# Reading an antibody interface on a TetR family regulator

Our target was a TetR family transcriptional regulator C-terminal domain-containing protein from Burkholderia cenocepacia. The site was a largely hydrophobic helical stretch, with a few charged residues, running into a loop.

Target sequence: MKGRMVALIKRGVAQGRIDGSLKPDLVATWLLALAEGAVGRVVFEPGFKPRAHRAMLRTIIRRMLKPQ

The binder was an antibody Fv with a heavy chain (HC) and a light chain (LC), each numbered sequentially.

Starting design: VH: QVQLKESGPGLVAPSQSLSITCTVSGLDIFIYSMNWVRQPPGKGLEWLGMIDNFGETLYNSTLKSRLSISKDNSKSQIFLKMNSLQTIDDARYYCVRLSLILIRLDYWGQGTLVTVSA VL: QAVVTQESALTTSPGETVTLTCRSSTGAVKNGNYANWVQEKPDHLFTGLIGATNKREPGVPARFSGSLIGDKAALTITGAQTEDEAIYFCALLLKNQIVFGGGTKLTVL

This is the structural model for those sequences.
């Protein structure tokens, strides 16, 4: 999983879609950790609905990765 | 080659505390949530609790007062502490990964046997 | 205290289709309970088969499928094989608790 994520991030950098100053290994680690944290809310918070938060999370991630 | 290996005391005297360490290799516990599960001899499985990737814990409500789960990301280790053991706590204790995708209990350790005896 | 109930034992034959069920004392099992199926083989070898009701783990044979049937979660083995003889546990997320069923011993004769 992480290795594939790193490869996708490197491709995005090469295509000018992802900020080239970001370290792909660290970005992959944090993206996976954030996704796991969202899953953990389903267990910790009865009634938490991941779909209701999907658009906001995607926006946050896109803004983090955006080239400057 | 994900490996989860539990290490515990084997034998515990009644009313004493249990400490078990799960040593994890092949995955990053900074990313993944981990669970403790036990199986008494000849019986089914009982979920004890979990620690998420950011260190938040959740416990089996019937055992909560006796349990503590913690971790050390730098050592890749998850810890279970249980107080006031009695013979009812005889079991094989497992650490188990909760996978991000699909909320799955996918990787299981070999388990460590704990016997409470006088 | 929620209780998750499974058949204690089932017997099938090679090539037959068998269905194991998983019932909750708190109500109908739904996708929001994230039903899991776990296989136990000797000696204490546990393998995750299915999560989130119907999502097969990587490497799990296609003959294993998960579903909701009526008020229960179900594990169906289509074309059972002798190596499928094992104990099968379900687990449900019930509020903020993961609750295992008692396990079903499947015999394949």
């Amino acid at each position: 999983m992480k290795g594939r994520m790193v490869a996708l991030i490197k491709r995005g950098v090469a295509q000018g879609r992802i900020d080239g100053s970001l370290k792909p290994d660290l970005v992959a680690t944090w993206l996976l950790a954030l996704a796991e944290g969202a899953v953990g809310r389903v267990v910790f918070e009865p009634g938490f609905k991941p779909r209701a938060h999907r658009a906001m999370l995607r926006t946050i991630i896109r803004r983090m990765l955006k080239p400057q | 080659q994900v490996q989860l290996k539990e290490s515990g005391p084997g034998l515990v005297a009644p009313s004493q505390s249990l400490s078990i360490t799960c040593t994890v290799s092949g995955l990053d516990i900074f990313i993944y949530s981990m669970n403790w599960v036990r199986q008494p001899p000849g019986k089914g499985l009982e979920w004890l609790g979990m620690i998420d990737n950011f260190g938040e814990t959740l416990y089996n409500s019937t055992l909560k007062s006796r349990l503590s789960i913690s971790k050390d990301n730098s050592k890749s280790q998850i810890f279970l502490k249980m107080n006031s053991l009695q013979t009812i706590d005889d079991a094989r204790y497992y650490c188990v990964r909760l996978s991000l995708i699909l909320i799955r209990l996918d990787y299981w350790g070999q388990g460590t046997l704990v016997t409470v005896s006088a | 205290q929620a209780v998750v109930t499974q058949e204690s034992a089932l017997t099938t034959s090679p090539g037959e289709t068998v269905t194991l069920t998983c019932r909750s004392s708190t109500g109908a099992v739904k996708n929001g309970n994230y039903a899991n199926w776990v296989q136990e083989k000797p000696d204490h070898l546990f393998t995750g088969l299915i999560g989130a009701t119907n999502k097969r783990e990587p490497g799990v044979p296609a003959r294993f499928s998960g579903s909701l049937i009526g008020d229960k979660a179900a594990l169906t083995i289509t074309g059972a094989q002798t190596e499928d003889e094992a104990i099968y546990f379900c687990a449900l997320l019930l509020k903020n608790q993961i609750v295992f069923g008692g396990g079903t011993k499947l015999t394949v004769l």

Residues marked HC or LC are the antibody's, and unmarked ones are the target's. Every structure and outcome here is a computational prediction, with no assay behind it.

## Trial 1

Let's begin with HC Y32D + HC I103L. In the starting design, our first lead, HC Y32 of CDR-H1 rested against E36, and HC I103 of CDR-H3 against V42.

The pair was predicted to bind far more weakly, so the lead stayed. No reliable pose emerged, though an aspartate beside E36 would plausibly be repelled.

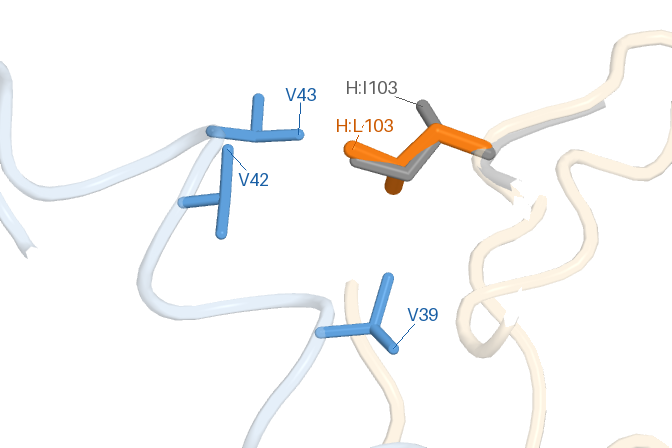
HC I103L near V39, V42 and V43, with the variant laid onto the earlier pose (old side chain gray, new orange, target blue). The close-ups each come from a single predicted structure, whose polar contacts are dashed; the description keeps to bonds found in a majority of the models.

## Trial 2

Next came HC D52F + HC I101L + LC N96R. HC D52, in CDR-H2, formed a salt bridge with R41 and touched F44. HC I101 had no lasting contact, and LC N96, in CDR-L3, only grazed V43 and P46.

Predicted affinity rose, and this became the current lead. HC F52 gave up the salt bridge but stayed against F44. HC L101 settled onto A35 and E36, with a backbone hydrogen bond to E36, while LC R96 hydrogen-bonded to the F44 backbone. Together, these contacts probably outweighed the lost bridge.

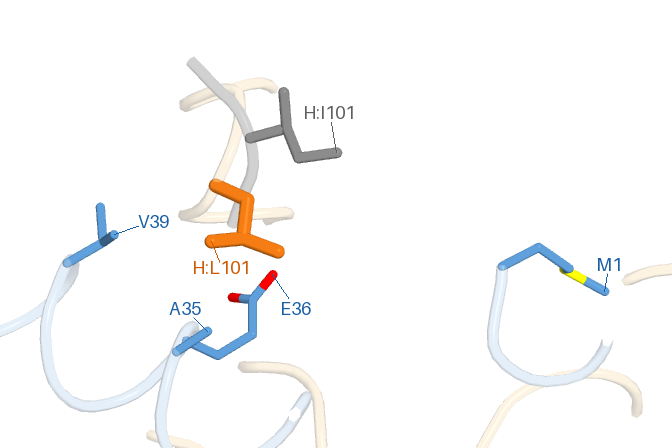
HC I101L with M1, A35, E36 and V39.

## Trial 3

Now consider HC F30K + HC L100R. HC F30 lay across T29, W30 and A33. HC L100 covered V39, G40 and F44, its backbone bonded to E36.

The variant scored far below the current lead in predicted binding and was dropped. Its pose was too uncertain to read, but both mutations put charge where largely nonpolar surfaces had met.

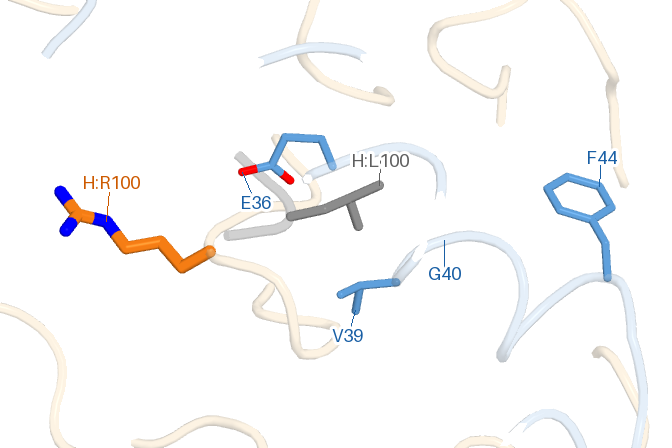
HC L100R with E36, V39, G40 and F44.

## Trial 4

HC S99L + HC L101Y stayed within CDR-H3, where the serine brushed E36 and the leucine sat on A35 and E36.

Predicted binding was essentially unchanged, and the lead stood. HC L99 remained peripheral. HC Y101 lost the packing but kept the backbone bond to E36, which may have been the more important contact.

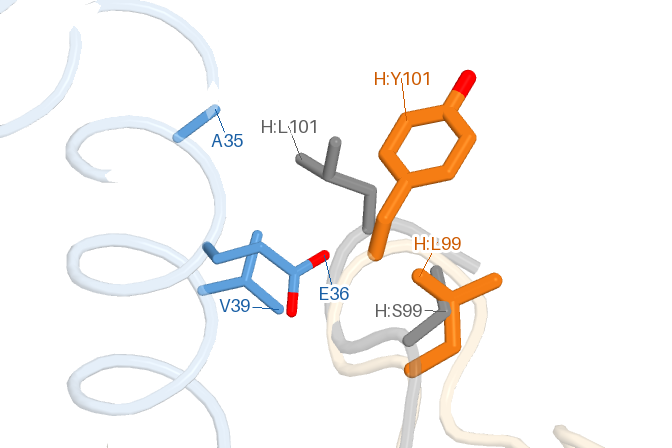
HC L101Y and HC S99L with A35, E36 and V39.

## Trial 5

In HC D28I + HC L58F, the aspartate had lightly touched K2 and T29, and the leucine had leaned on F44.

This was a predicted loss and was set aside. Both new residues kept the same partners, and some packing was added elsewhere, so the contacts left the result unexplained.

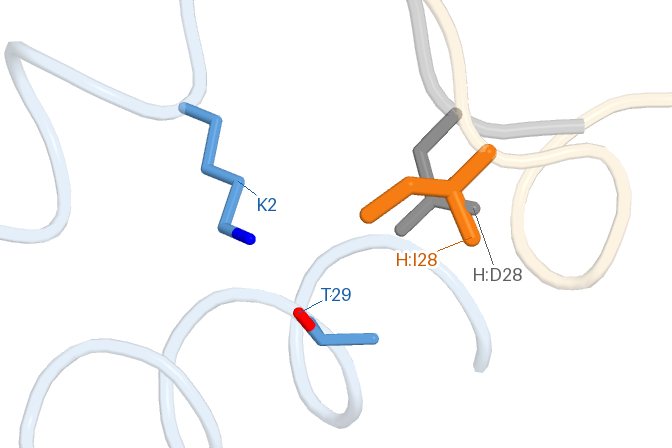
HC D28I with K2 and T29.

## Trial 6

We turn to HC I103V + LC Y34E + LC R96Y. HC I103 and LC Y34, in CDR-L1, both touched V43, while LC R96 bonded to the F44 backbone.

Predicted affinity held level, leaving the lead in place. HC V103 and LC E34 lost steady contact, but LC Y96 and HC F52 now met V43. Other side chains apparently could cover that valine instead.

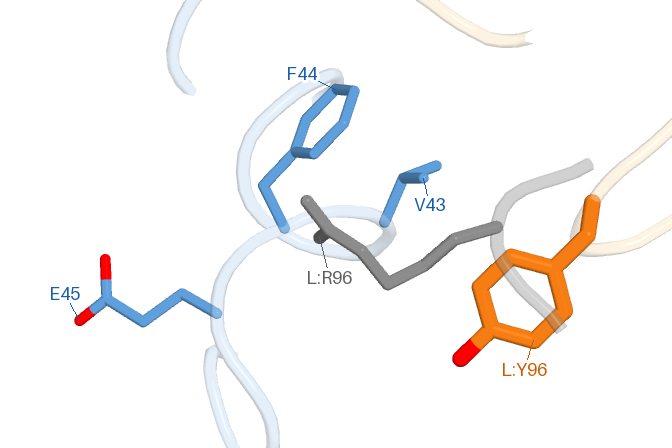
LC R96Y with V43, F44 and E45.

## Trial 7

HC F52R + HC F54M + LC Y34F changed residues that rested on F44, A33 and V43, respectively.

The variant scored alongside the current lead in predicted binding and was not adopted. HC R52 touched G40, bonded to the G37 backbone and formed a salt bridge with E45. LC F34 kept V43. However, HC M54 only skimmed A33, and HC E56 sat near the like-charged E45, so gains and costs perhaps cancelled.

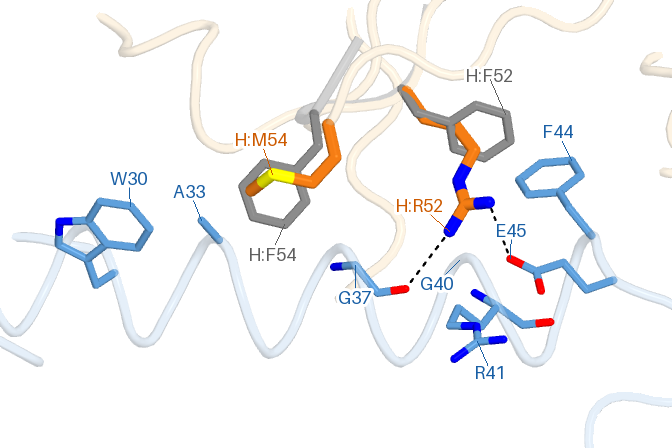
HC F52R and HC F54M with A33, G37, G40, F44 and E45.

## Trial 8

Back in CDR-H1, we have HC I31N + HC Y32N. The isoleucine had covered T29, L32 and A33, and the tyrosine E36.

The change was predicted to weaken binding and was discarded. HC N31 lost T29, and HC N32 hardly reached E36. HC S33 now hydrogen-bonded to E36, but HC L100 and HC L101 no longer did, suggesting a poor exchange.

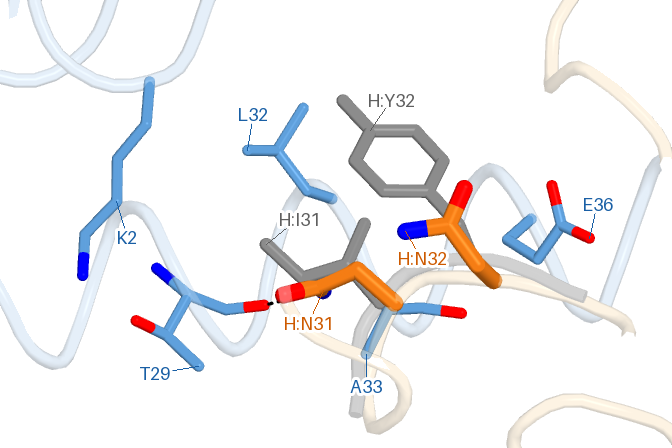
HC I31N and HC Y32N with T29, L32, A33 and E36.

## Trial 9

What about LC G32N + LC L93K? The glycine, in CDR-L1, had no steady partner, while the leucine, in CDR-L3, lay against F44.

This design was predicted to bind more tightly and became the current lead. LC N32 stayed off the target. LC K93 packed against V43 and F44 and hydrogen-bonded to the V43 backbone, and HC F54 gained W30. Lysine, with its long hydrocarbon stem and donor tip, was the likelier contributor, though it was not tested alone.

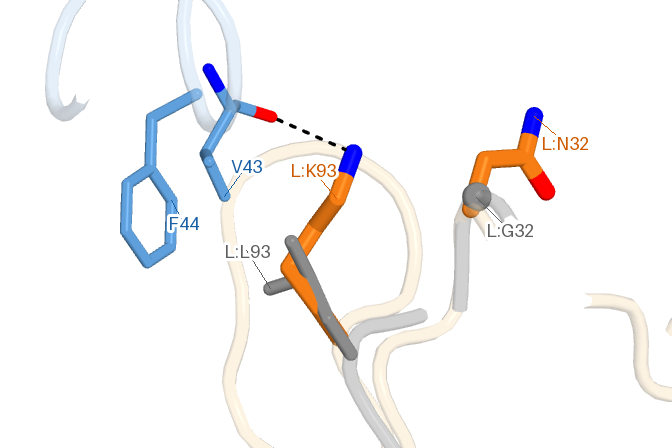
LC L93K and LC G32N with V43 and F44.

## Trial 10

HC S99M + HC L102R altered CDR-H3, where the serine just grazed E36 and the leucine made no lasting contact.

The result was a predicted gain, and the pair was carried forward as the current lead. Neither new residue gained a partner, although HC I103 picked up V39 and HC F52 lost G40. The contacts offered no clear explanation; the loop may have been better positioned.

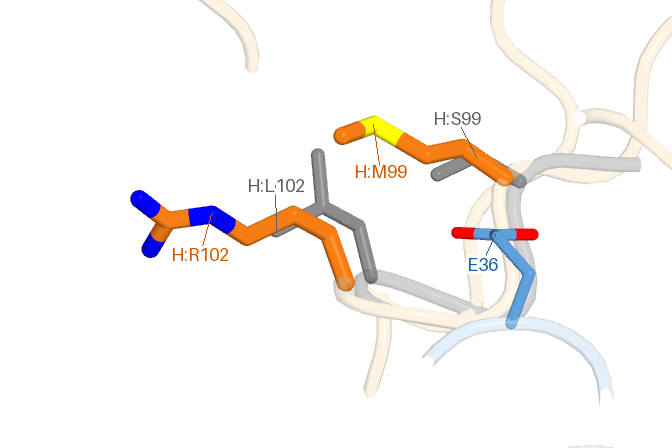
HC S99M and HC L102R with E36.

## Trial 11

Then came HC Y32R + HC L98A, replacing the tyrosine on E36 and a CDR-H3 leucine on F44.

Predicted affinity fell sharply, and the lead was kept. Notice that HC R32 did form a salt bridge with E36. But HC A98 no longer reached F44, and HC L101 lost its hold on A35 and E36. The new charge pair apparently could not repay those losses.

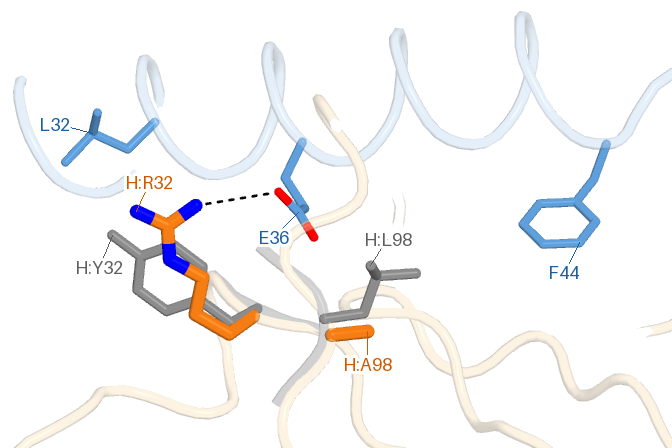
HC Y32R and HC L98A with L32, E36 and F44.

## Trial 12

Take HC E56T + HC L101F + LC Y34N. The CDR-H2 glutamate had a salt bridge with R41, the leucine engaged A35 and E36, and the tyrosine touched V43.

Binding was predicted to be weaker, so these were left behind. HC T56 lost the bridge, and LC N34 scarcely met V43. HC F101 kept its backbone bond but packed on M1 instead. Any of these shifts could have contributed.

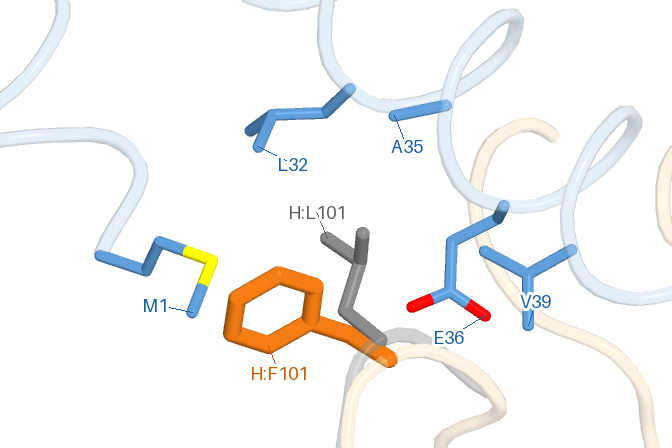
HC L101F with M1, L32, A35, E36 and V39.

## Trial 13

For HC I31V + HC F54L + LC R96S, recall that the isoleucine touched T29 and L32, the phenylalanine W30 and A33, and the arginine the F44 backbone.

A predicted loss followed, and the lead remained. LC S96 preserved the hydrogen bond, but HC V31 lost T29 and HC L54 lost steady contact altogether. Reduced coverage of the helix was the likely cost.

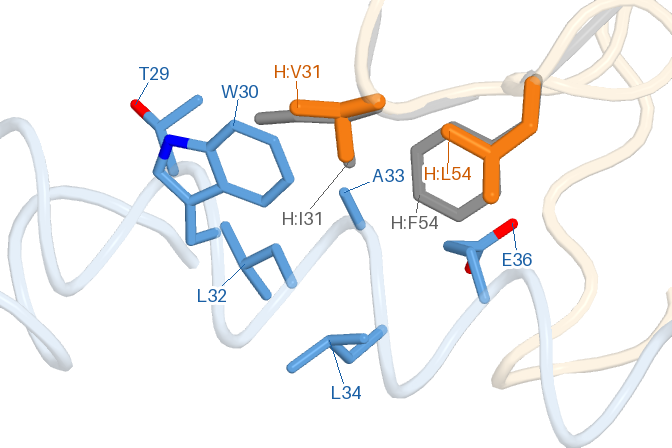
HC I31V and HC F54L with T29, W30, L32 and A33.

## Trial 14

HC F30R + HC L100F + HC L101E replaced the ring on T29, W30 and A33, the leucine on V39 and G40, and the leucine on A35 and E36. Both leucines had backbone bonds to E36.

The combination was predicted to weaken binding greatly and was rejected. HC F100 kept its contacts and added F44. HC R30 retained only T29 and approached the positive K2, while HC E101 left the negative E36. The new charges were the more plausible culprits.

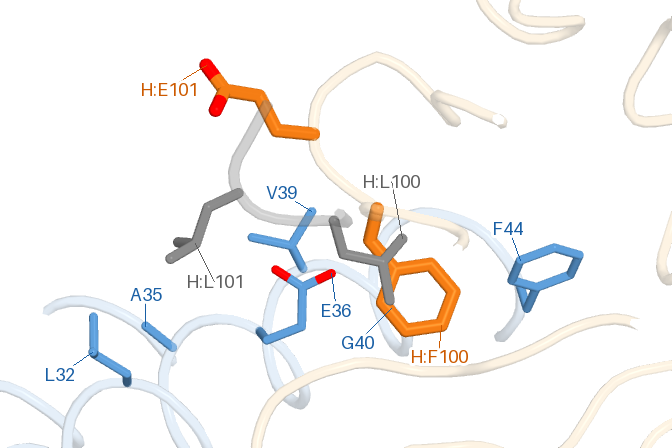
HC L100F and HC L101E with A35, E36, V39, G40 and F44.

## Trial 15

HC E56S + HC L101F revisited the glutamate paired with R41 and the leucine on A35 and E36.

It scored below the current lead in predicted affinity and was not kept. HC S56 made no stable contact, and HC F101 merely brushed E36 and V39. This echoed trial 12 with LC Y34 intact, but again could not separate the lost bridge from the bulkier ring.

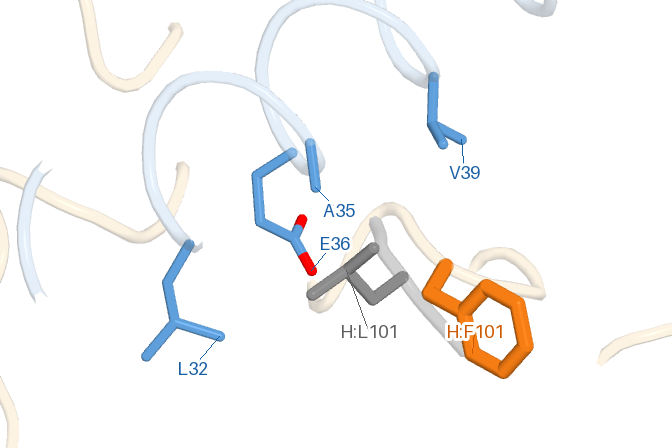
HC L101F with L32, A35, E36 and V39.

## Trial 16

With HC F30R + HC M99L, we return to the ring across T29, W30 and A33, and to a methionine that lightly touched E36.

Predicted affinity dropped, and the lead was retained. HC L99 remained marginal, while HC R30 only grazed A33. Losing the aromatic packing probably mattered most, consistent with trials 3 and 14.

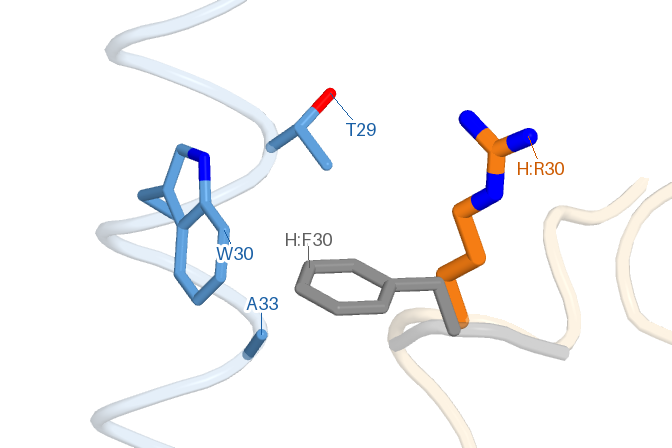
HC F30R with T29, W30 and A33.

## What the target wants

The best design came from trial 10 and carried HC D52F + HC S99M + HC I101L + HC L102R + LC G32N + LC L93K + LC N96R. It was predicted to bind far more tightly than the start, with a confidently modelled interface.

Final design: VH: QVQLKESGPGLVAPSQSLSITCTVSGLDIFIYSMNWVRQPPGKGLEWLGMIFNFGETLYNSTLKSRLSISKDNSKSQIFLKMNSLQTIDDARYYCVRLMLLRIRLDYWGQGTLVTVSA VL: QAVVTQESALTTSPGETVTLTCRSSTGAVKNNNYANWVQEKPDHLFTGLIGATNKREPGVPARFSGSLIGDKAALTITGAQTEDEAIYFCALKLKRQIVFGGGTKLTVL

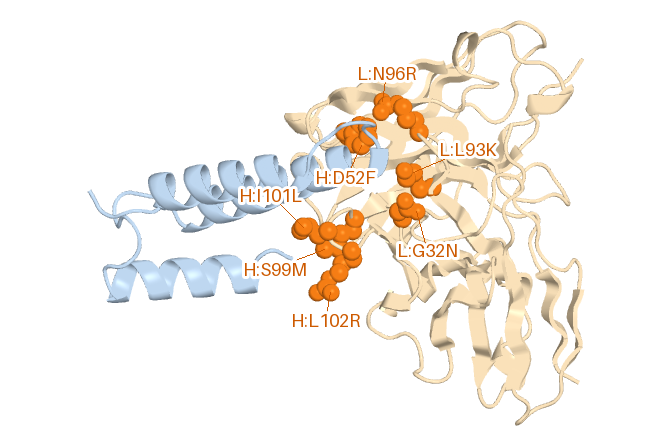
The final complex, with the target pale blue, the binder pale orange and side chains that differ from the start as orange spheres.

So what should we take away? Since mutations always came in groups, individual preferences are inferences. The predictions favored hydrophobic coverage of T29, W30, L32 and A33 by HC F30, HC I31 and HC F54. Around E36, they favored HC Y32 and backbone hydrogen bonds from HC L100 and HC L101, whose side chains covered the neighboring helix surface.

At V43 and F44, they favored nonpolar packing, including HC L98, joined by long donors to the target's backbone, LC K93 and LC R96. They also favored keeping the acidic HC E56 opposite R41. HC 52 and LC 34 appeared more forgiving.

The changes to avoid, by these predictions, were positive charge at HC 30, an acid at HC 101, smaller side chains over the hydrophobic patches, and polar or charged replacements for HC Y32, even one that offered E36 a salt bridge.